# Designing a minibinder against a Campylobacter redoxin

The target is a Campylobacter protein of the redoxin superfamily, possibly a single domain of it.

Target sequence: MKKLIILSIFLTIFSGCQNENHHMSINDPVGIDTVYESGKLKIKGQNSPFVVFFFSATCGACSEQVPSLIELGKKFKNVKFIGIMGNSQGFDKDMKILKEKGVDFLTISSPKSVDYFSNAVGGIYGVPATFLFDKDGKIVKKYIGLTSKNIIEKDIKSLL

The site consists mostly of target loops, including Ile124 to Pro128 and Gly145 to Leu146, along with the strand from Lys142 to Ile144 and the region around Cys59 and Ala61.

The starting binder has 63 residues: QYSPVMLFAKTLEALELVIQEFLEYADENGEEPVDPEEVNYEPKVGPDYVYLDYYYKPKKENQ

Predicted complex (target, then binder):
């Protein structure tokens, strides 16, 4: 009963106010557009699985995960990899941090966009954190902390 | 080697809850924290948060 009432009110609100969200990237001139709806995160123009990688500007351990994700991105060219960098230190410093960490995939660091993606995955309490989404925008796997490439690779293959 | 994760929250009280959440996740995935005798688990203060670098290792049979 309580859930049906909340859902009804929620659907009315969303039908009137739901918009695409634009996310500026620090290392890609276009950025991406997303819709978060019914617990699913969809990236406009993306019809295949994708990976969202959360890290922080001040997290040294996060850099250890990056080479694995770059290798997976090269192997699975139809799987999109997106970086979400928390604790932004401003655009210029964020760009320098990306170079130092070796990140080559599209990365977003604006605080509003970071909060958006954090909420879309149910909140982030630790980094590095990696989320694997299927083509419909459903989270199918969550990896909190440094995770082996082979584990992530096997899970990606299961979606293709 | 030890696998680091940076746990964070807005307050020290909230960080204690985050640590418990991570310990539940780690247990479900066959990972265990490194003993406090080997690693100093002291919270640190960031710009708008408190954080802790936490270390864990896979259980021996997780290969």
């Amino acid at each position: 009963m309580k859930k049906l009432i909340i859902l009804s009110i929620f659907l009315t609100i969303f039908s009137g106010c739901q918009n695409e969200n634009h996310h500026m990237s620090i290392n890609d001139p276009v950025g991406i557009d997303t819709v978060y709806e019914s617990g699913k995160l969809k990236i406009k123009g993306q019809n295949s699985p994708f990976v969202v990688f959360f890290f922080s500007a001040t997290c040294g351990a996060c850099s250890e995960q990056v080479p694995s994700l770059i290798e997976l991105g090269k192997k699975f060219k139809n799987v999109k990899f997106i970086g979400i960098m928390g604790n932004s230190q401003g655009f210029d410093k964020d760009m320098k941090i990306l170079k130092e960490k070796g990140v080559d995939f599209l990365t977003i660091s604006s605080p509003k966009s970071v909060d958006y993606f954090s909420n879309a995955v149910g909140g982030i309490y630790g980094v590095p954190a990696t989320f694997l989404f299927d083509k419909d925008g459903k989270i199918v796997k969550k990896y909190i902390g440094l995770t082996s490439k082979n584990i992530i690779e096997k899970d990606i293959k299961s979606l293709l | 080697q030890y696998s680091p994760v940076m746990l964070f929250a807005k307050t020290l009280e909230a960080l204690e809850l985050v640590i418990q959440e991570f310990l539940e996740y780690a247990d479900e995935n066959g990972e265990e924290p490194v003993d406090p005798e080997e690693v100093n688990y002291e919270p640190k203060v960031g710009p708008d948060y408190v954080y802790l670098d936490y270390y864990y290792k896979p259980k021996k049979e997780n290969q």

All structures and outcomes here are computed from models of the interface, and none is measured. Each trial mutates the reference, meaning the best binder so far, and only improvements are carried forward.

1. Would swapping the reference for a variant with Val5 to Phe and Tyr56 to Glu improve binding? No, it is a predicted setback. Val5, in the binder's first strand, rests on target Gly126 and Gly145, while Tyr56 hydrogen-bonds to the backbone of target Leu146. The variant has no reliable placement, and either the added bulk or the new charge could be responsible.

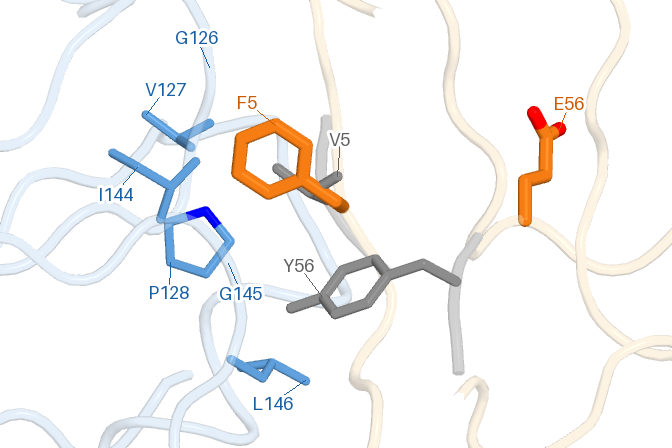
Val5 to Phe and Tyr56 to Glu near target Gly126, Gly145 and Leu146, with old side chains gray, new ones orange and target residues blue. These views use one predicted model apiece and draw its polar contacts as dashes; a bond that most other predictions lack is treated as absent in the text.

2. Do Met6 to Tyr, Leu7 to Met and Glu21 to Met compromise recognition? Yes, predicted recognition suffers. Met6 lies against target Val127 and shares a backbone hydrogen bond with it, while Leu7 and Glu21 touch target Tyr125. The variant's position is uncertain, and the three effects cannot be separated.

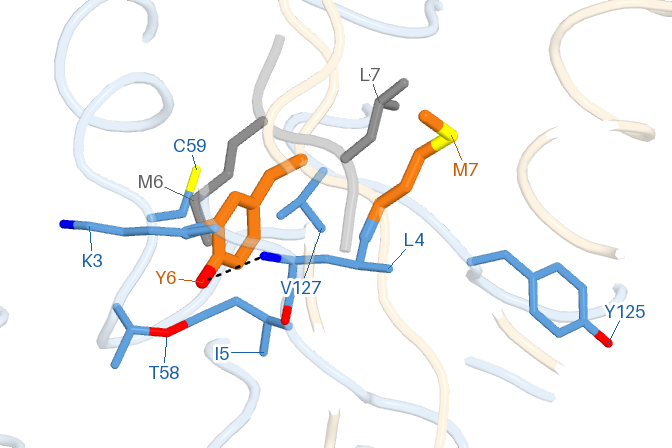
Met6 to Tyr and Leu7 to Met near target Cys59, Tyr125 and Val127.

3. Does binding survive Met6 to Glu intact? No, it is expected to weaken. The new contacts are uncertain, but a carboxylate beside nonpolar target Val127 would probably shed water without finding a compensating partner.

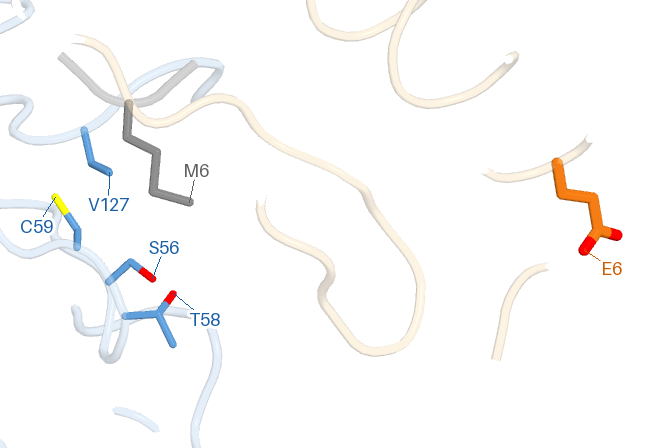
Met6 to Glu, overlaid on the earlier design's pose, near target Cys59 and Val127.

4. What is the expected affinity change for Met6 to Val? None to speak of, so the reference stays. Valine keeps the backbone hydrogen bond to target Val127 but loses the packing, and binder Tyr56 loses its bond to target Leu146. The backbone pairing seems to matter more here than methionine's reach.

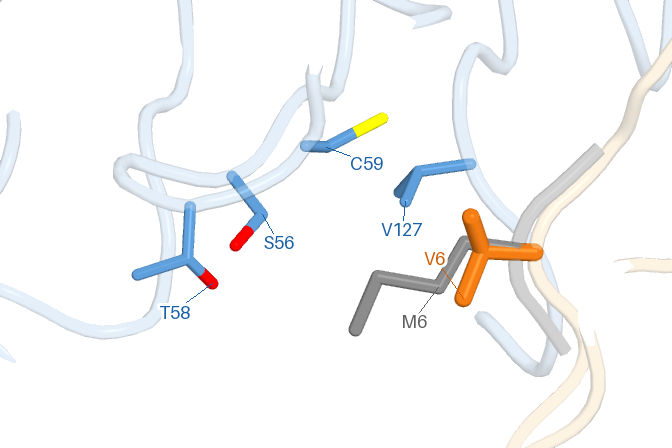
Met6 to Val near target Thr58, Cys59 and Val127.

5. How would Tyr56 to Phe change engagement with the target? Predicted engagement is about the same, and Tyr56 stays. Removing the hydroxyl costs the hydrogen bond to target Leu146, but the ring settles on target Gly145. Binder Pro4 also gains packing and a backbone hydrogen bond with Leu146, which may offset the loss.

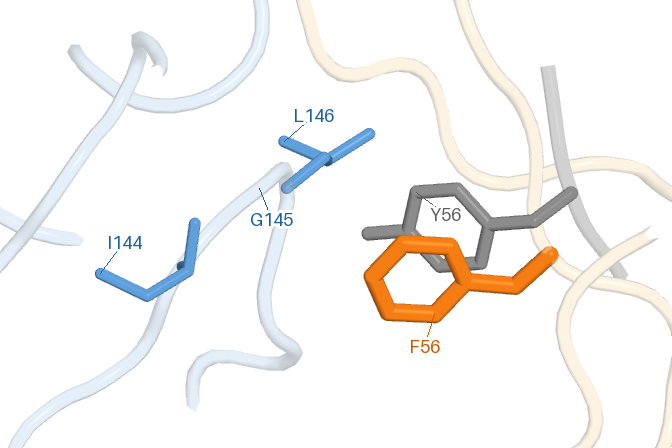
Tyr56 to Phe near target Ile144, Gly145 and Leu146.

6. Would a variant with Val5 to His improve on the reference? No, the prediction is a setback, with no dependable binding position. Target Gly126 and Gly145 lack side chains and let valine approach the backbone closely. A larger, polar ring probably fits that surface poorly.

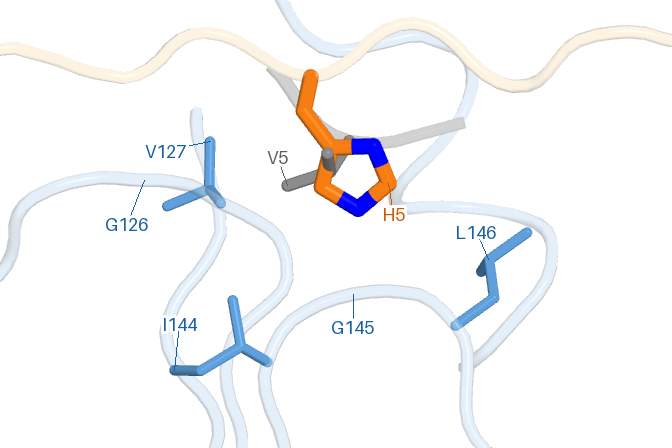
Val5 to His near target Gly126, Ile144 and Gly145.

7. Do Phe8 to Ala and Tyr49 to Phe compromise recognition? Yes, modelled recognition declines. Phe8 covers target Ile124 through Val127 and forms a backbone hydrogen bond with Tyr125, whereas Tyr49 only grazes target Thr58 and Asn87. Losing the Phe8 ring is the likelier cause, though it is not tested alone and the variant's placement is unclear.

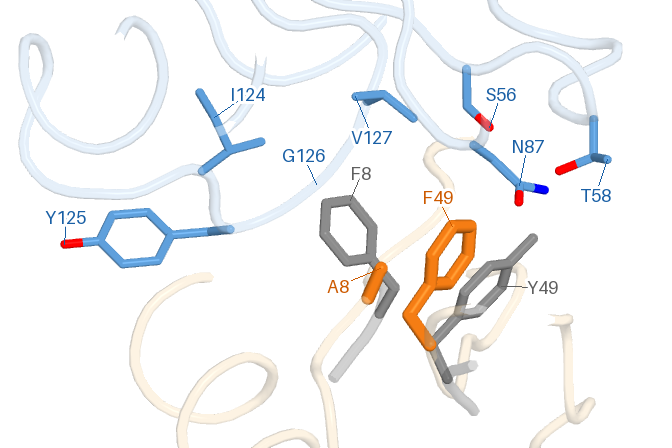
Phe8 to Ala and Tyr49 to Phe near target Asn87 and Ile124 through Val127.

8. Does binding survive Leu7 to Glu intact? No, predicted binding weakens. Leu7 gives target Tyr125 a hydrocarbon surface to lean on. No clear arrangement emerges with glutamate, whose charge is probably a poor match for that aromatic ring.

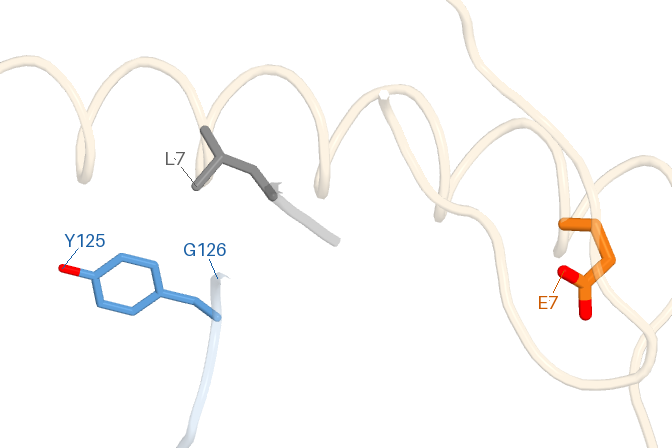
Leu7 to Glu, overlaid on the earlier design's pose, near target Tyr125 and Gly126.

9. What is the expected affinity change for Ser3 to Phe with Gly46 to Glu? An increase, and this variant becomes the reference. Ser3 has no lasting target contact, but Phe3 reaches target Leu146, extending the first strand's nonpolar surface. Position 46 makes no consistent contact before or after. The new packing is the likely explanation, although neither mutation is tested alone.

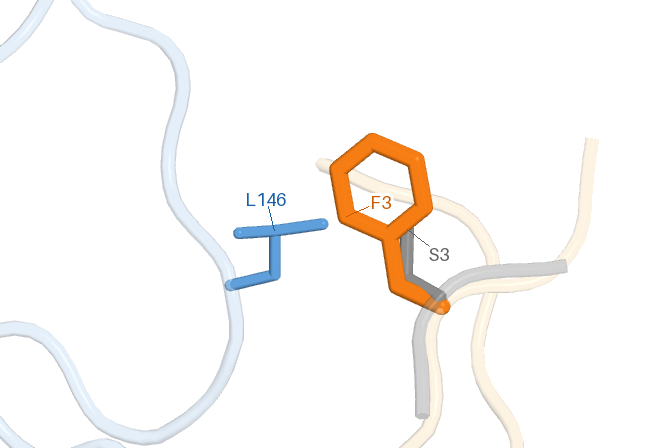
Ser3 to Phe beside target Leu146.

10. How would Val5 to His, Leu7 to Ser and Phe8 to Ile change engagement? They weaken it sharply in the model, leaving no trustworthy placement. All three original side chains sit on the target's Ile124 to Val127 loop. Two become polar and the third loses its ring, which plausibly strips away much of the packing.

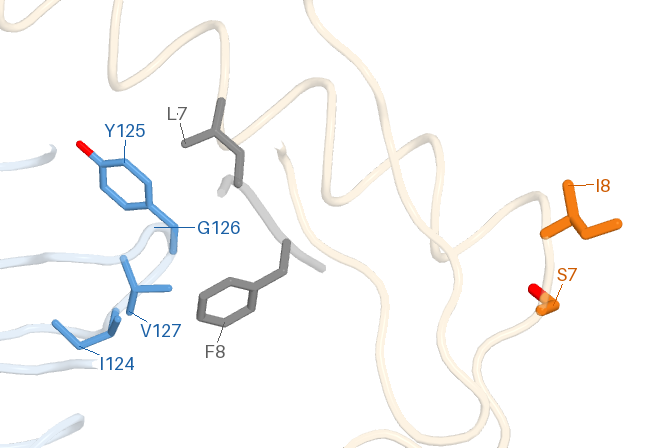
Phe8 to Ile and Leu7 to Ser, overlaid on the earlier design's pose, near target Ile124 through Val127.

11. Would a variant with Tyr25 to Ala and Val45 to Tyr improve on the reference? No, it is a large predicted setback. Tyr25, on the binder's first helix, lies along target Lys142 through Ile144 and hydrogen-bonds to the Ile144 backbone. Val45 has no regular target contact. The new arrangement is uncertain, but alanine offers neither tyrosine's reach nor its hydroxyl, making it the likelier cause.

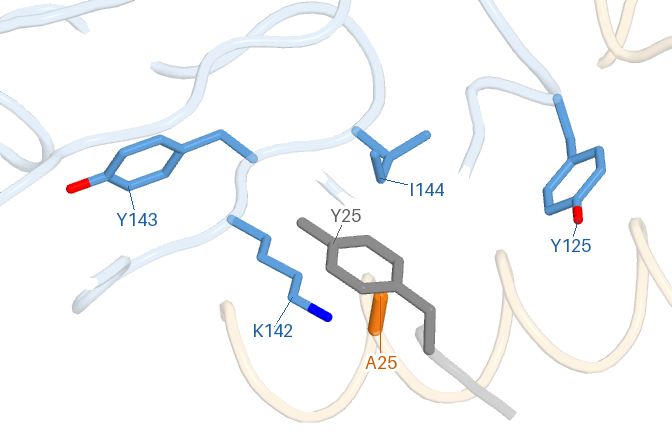
Tyr25 to Ala near target Lys142, Tyr143 and Ile144.

12. Do Phe8 to Leu, Glu21 to Asp and Tyr25 to Asn compromise recognition? Yes, severely, according to the prediction. Each shrinks a side chain that touches the target: Phe8 and Glu21 at the Tyr125 loop, and Tyr25 at the Ile144 strand. Losing both rings may explain why the binder finds no definite position.

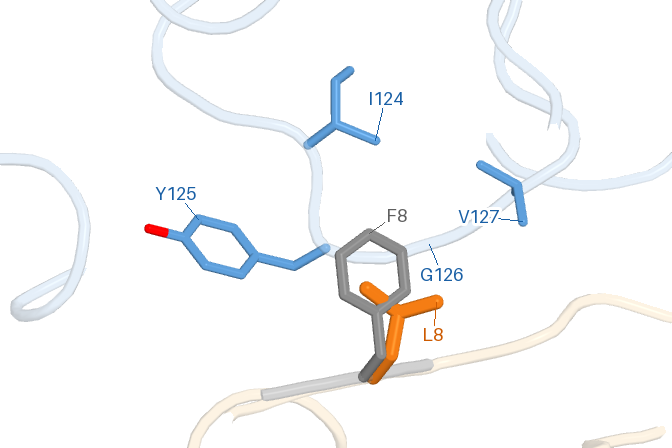
Phe8 to Leu near target Ile124 through Val127.

13. Does binding survive Met6 to Tyr and Tyr25 to Ser intact? No, it is expected to weaken greatly, and the placement is unreliable. Tyrosine may crowd target Val127, while serine's hydroxyl is probably too close to the binder's helix to reach target Ile144. Either could contribute.

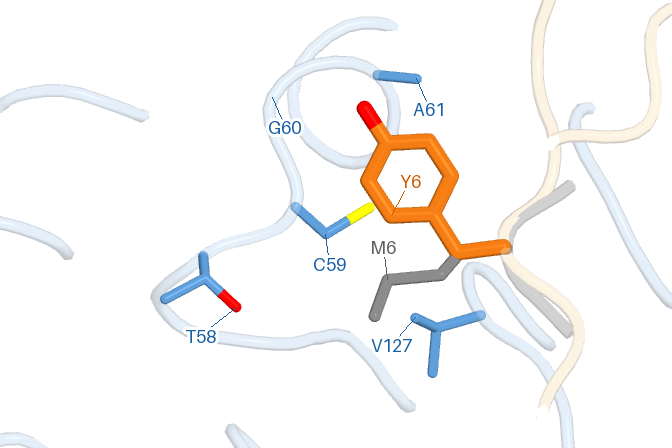
Met6 to Tyr near target Cys59, Ala61 and Val127.

14. What is the expected affinity change for Pro4 to Ala, Val5 to Ile and Glu31 to Tyr? A large increase, and all three enter the reference. Ile5 keeps target Gly126 and trades Gly145 for Val127 and Ile144, suggesting that one extra carbon helps bridge the two target segments. Ala4 only brushes target Ala61 and Pro128, where Pro4 rests on Ala61, and position 31 loses its faint contact with Ile144. Binder Tyr25 also stops packing against Lys142 and Tyr143, and Tyr56 against Gly145. Ile5 is a plausible source of the gain, but is not isolated.

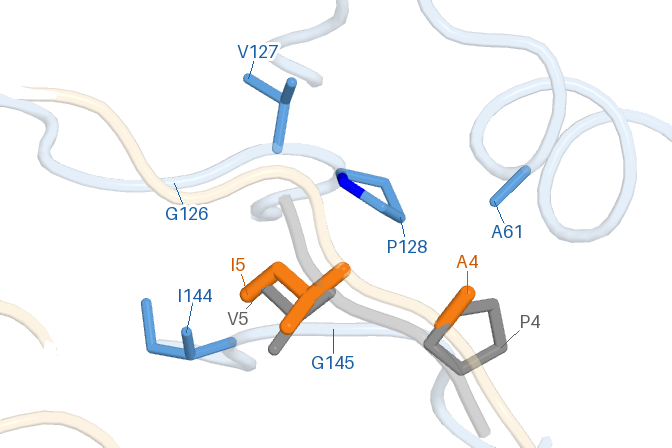
Val5 to Ile and Pro4 to Ala near target Ala61, Gly126, Val127 and Ile144.

15. How would Val18 to Leu, Glu28 to Gln and Tyr49 to Phe change engagement? Predicted engagement falls steeply, with no convincing placement. Val18 supports target Tyr125, Glu28 has no persistent contact, and Tyr49 grazes target Asn87. Leucine might crowd Tyr125, but these contacts do not settle why such mild mutations cost so much.

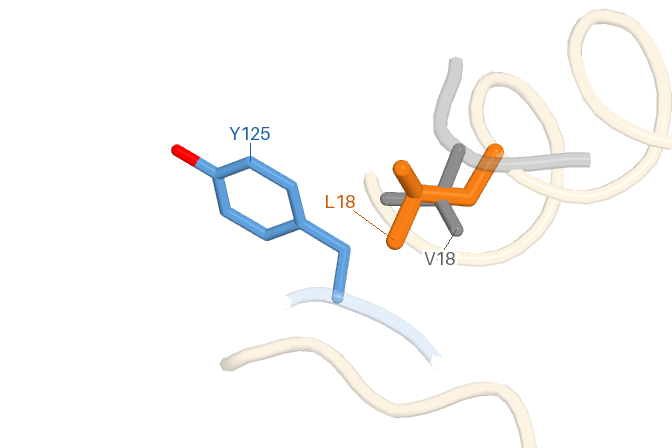
Val18 to Leu beside target Tyr125.

16. Would a variant with Tyr25 to Asp improve on the reference? No, it is a major predicted setback. The short, charged aspartate loses both the packing on target Ile144 and the hydrogen bond to its backbone. Binder Phe22 loses contact with Ile144 too. This single mutation suggests that Tyr25 holds the helix against the target's strand.

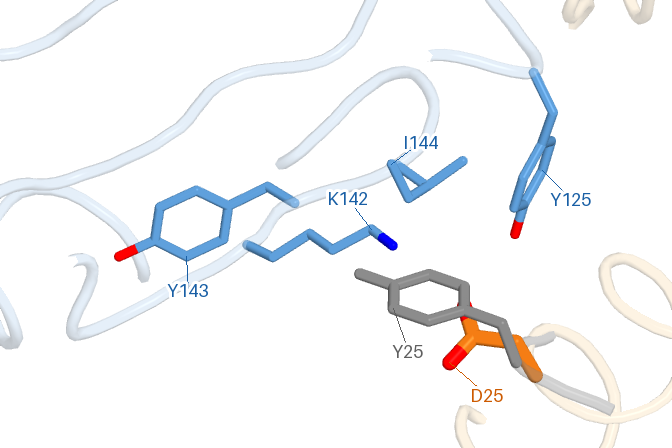
Tyr25 to Asp near target Tyr125 and Lys142 through Ile144.

17. Do Met6 to Leu, Leu7 to Phe and Tyr25 to His compromise recognition? Yes, modelled recognition is much poorer. In the reference, Met6 touches target Cys59 and Val127, Leu7 meets Tyr125, and Tyr25 grips Ile144. Histidine's shorter reach could be the problem, but with three mutations and an uncertain placement the cause stays open.

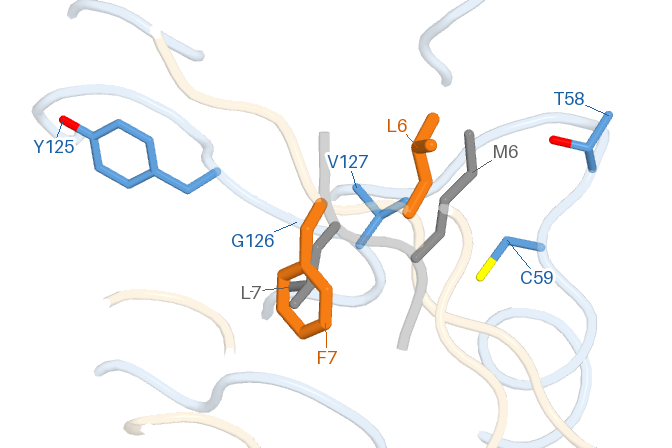
Met6 to Leu and Leu7 to Phe near target Cys59, Tyr125 and Val127.

18. Does binding survive Glu21 to Val and Tyr49 to His intact? Yes, predicted binding is about the same, and the reference stays. Val21 still meets target Tyr125, so glutamate's charge appears dispensable. His49 gives up only a glancing contact with target Asn87.

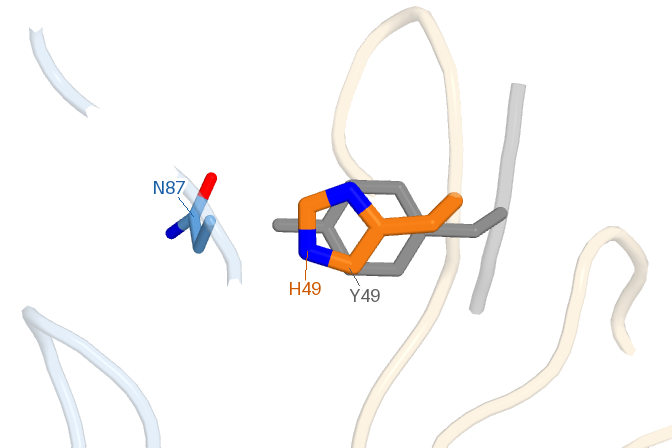
Tyr49 to His near target Asn87.

19. What is the expected affinity change for Ala26 to Leu? An increase, and the mutation is kept. Neither side chain at this helix position has a sustained target contact, but binder Ala4 gains a backbone hydrogen bond with target Leu146. Leucine may adjust the binder's internal packing and so shift the first strand, though the contacts do not show how.

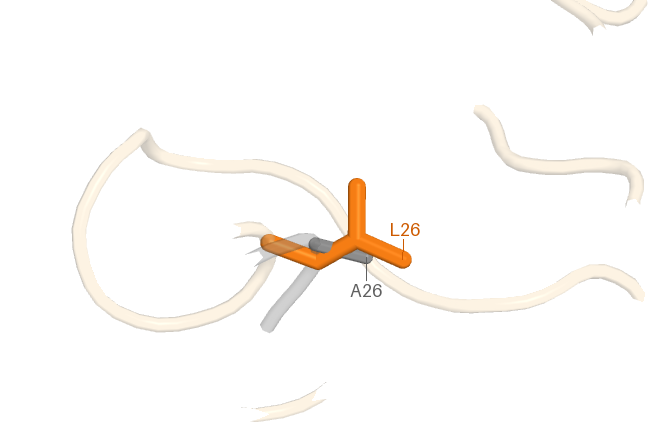
Ala26 to Leu, with no target residue close enough to be drawn.

The best design comes from trial 19 and carries Ser3 to Phe, Pro4 to Ala, Val5 to Ile, Ala26 to Leu, Glu31 to Tyr and Gly46 to Glu. Its interface is confidently modelled, and it is predicted to bind far better than the starting design.

Final sequence: QYFAIMLFAKTLEALELVIQEFLEYLDENGYEPVDPEEVNYEPKVEPDYVYLDYYYKPKKENQ

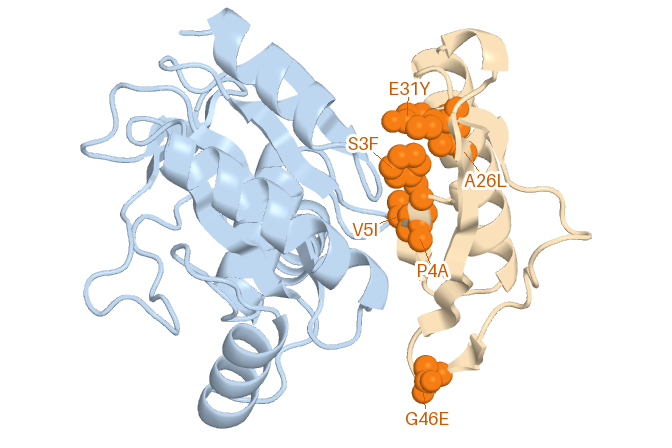
The final complex, with the target pale blue, the binder pale orange and side chains that differ from the start as orange spheres.

For this target, the predictions favor a nonpolar binder strand whose backbone pairs at positions 4, 6 and 8 with target Leu146, Val127 and Tyr125. The preferred strand has Phe3 against Leu146, a branched hydrocarbon such as isoleucine at 5, methionine or valine at 6, leucine at 7 and a phenylalanine ring at 8.

On the binder's helix, they favor Val18 and Phe22 around target Tyr125, and Tyr25 for both packing and hydrogen bonding at Ile144. Leucine at 26 appears to help indirectly. Position 21 tolerates glutamate or valine, and position 56 either tyrosine or phenylalanine.

The predictions argue against histidine at 5, negative charge at 6 or 7, and shorter replacements for Tyr25. Shrinking Phe8 also looks risky, although that evidence comes only from combined mutations.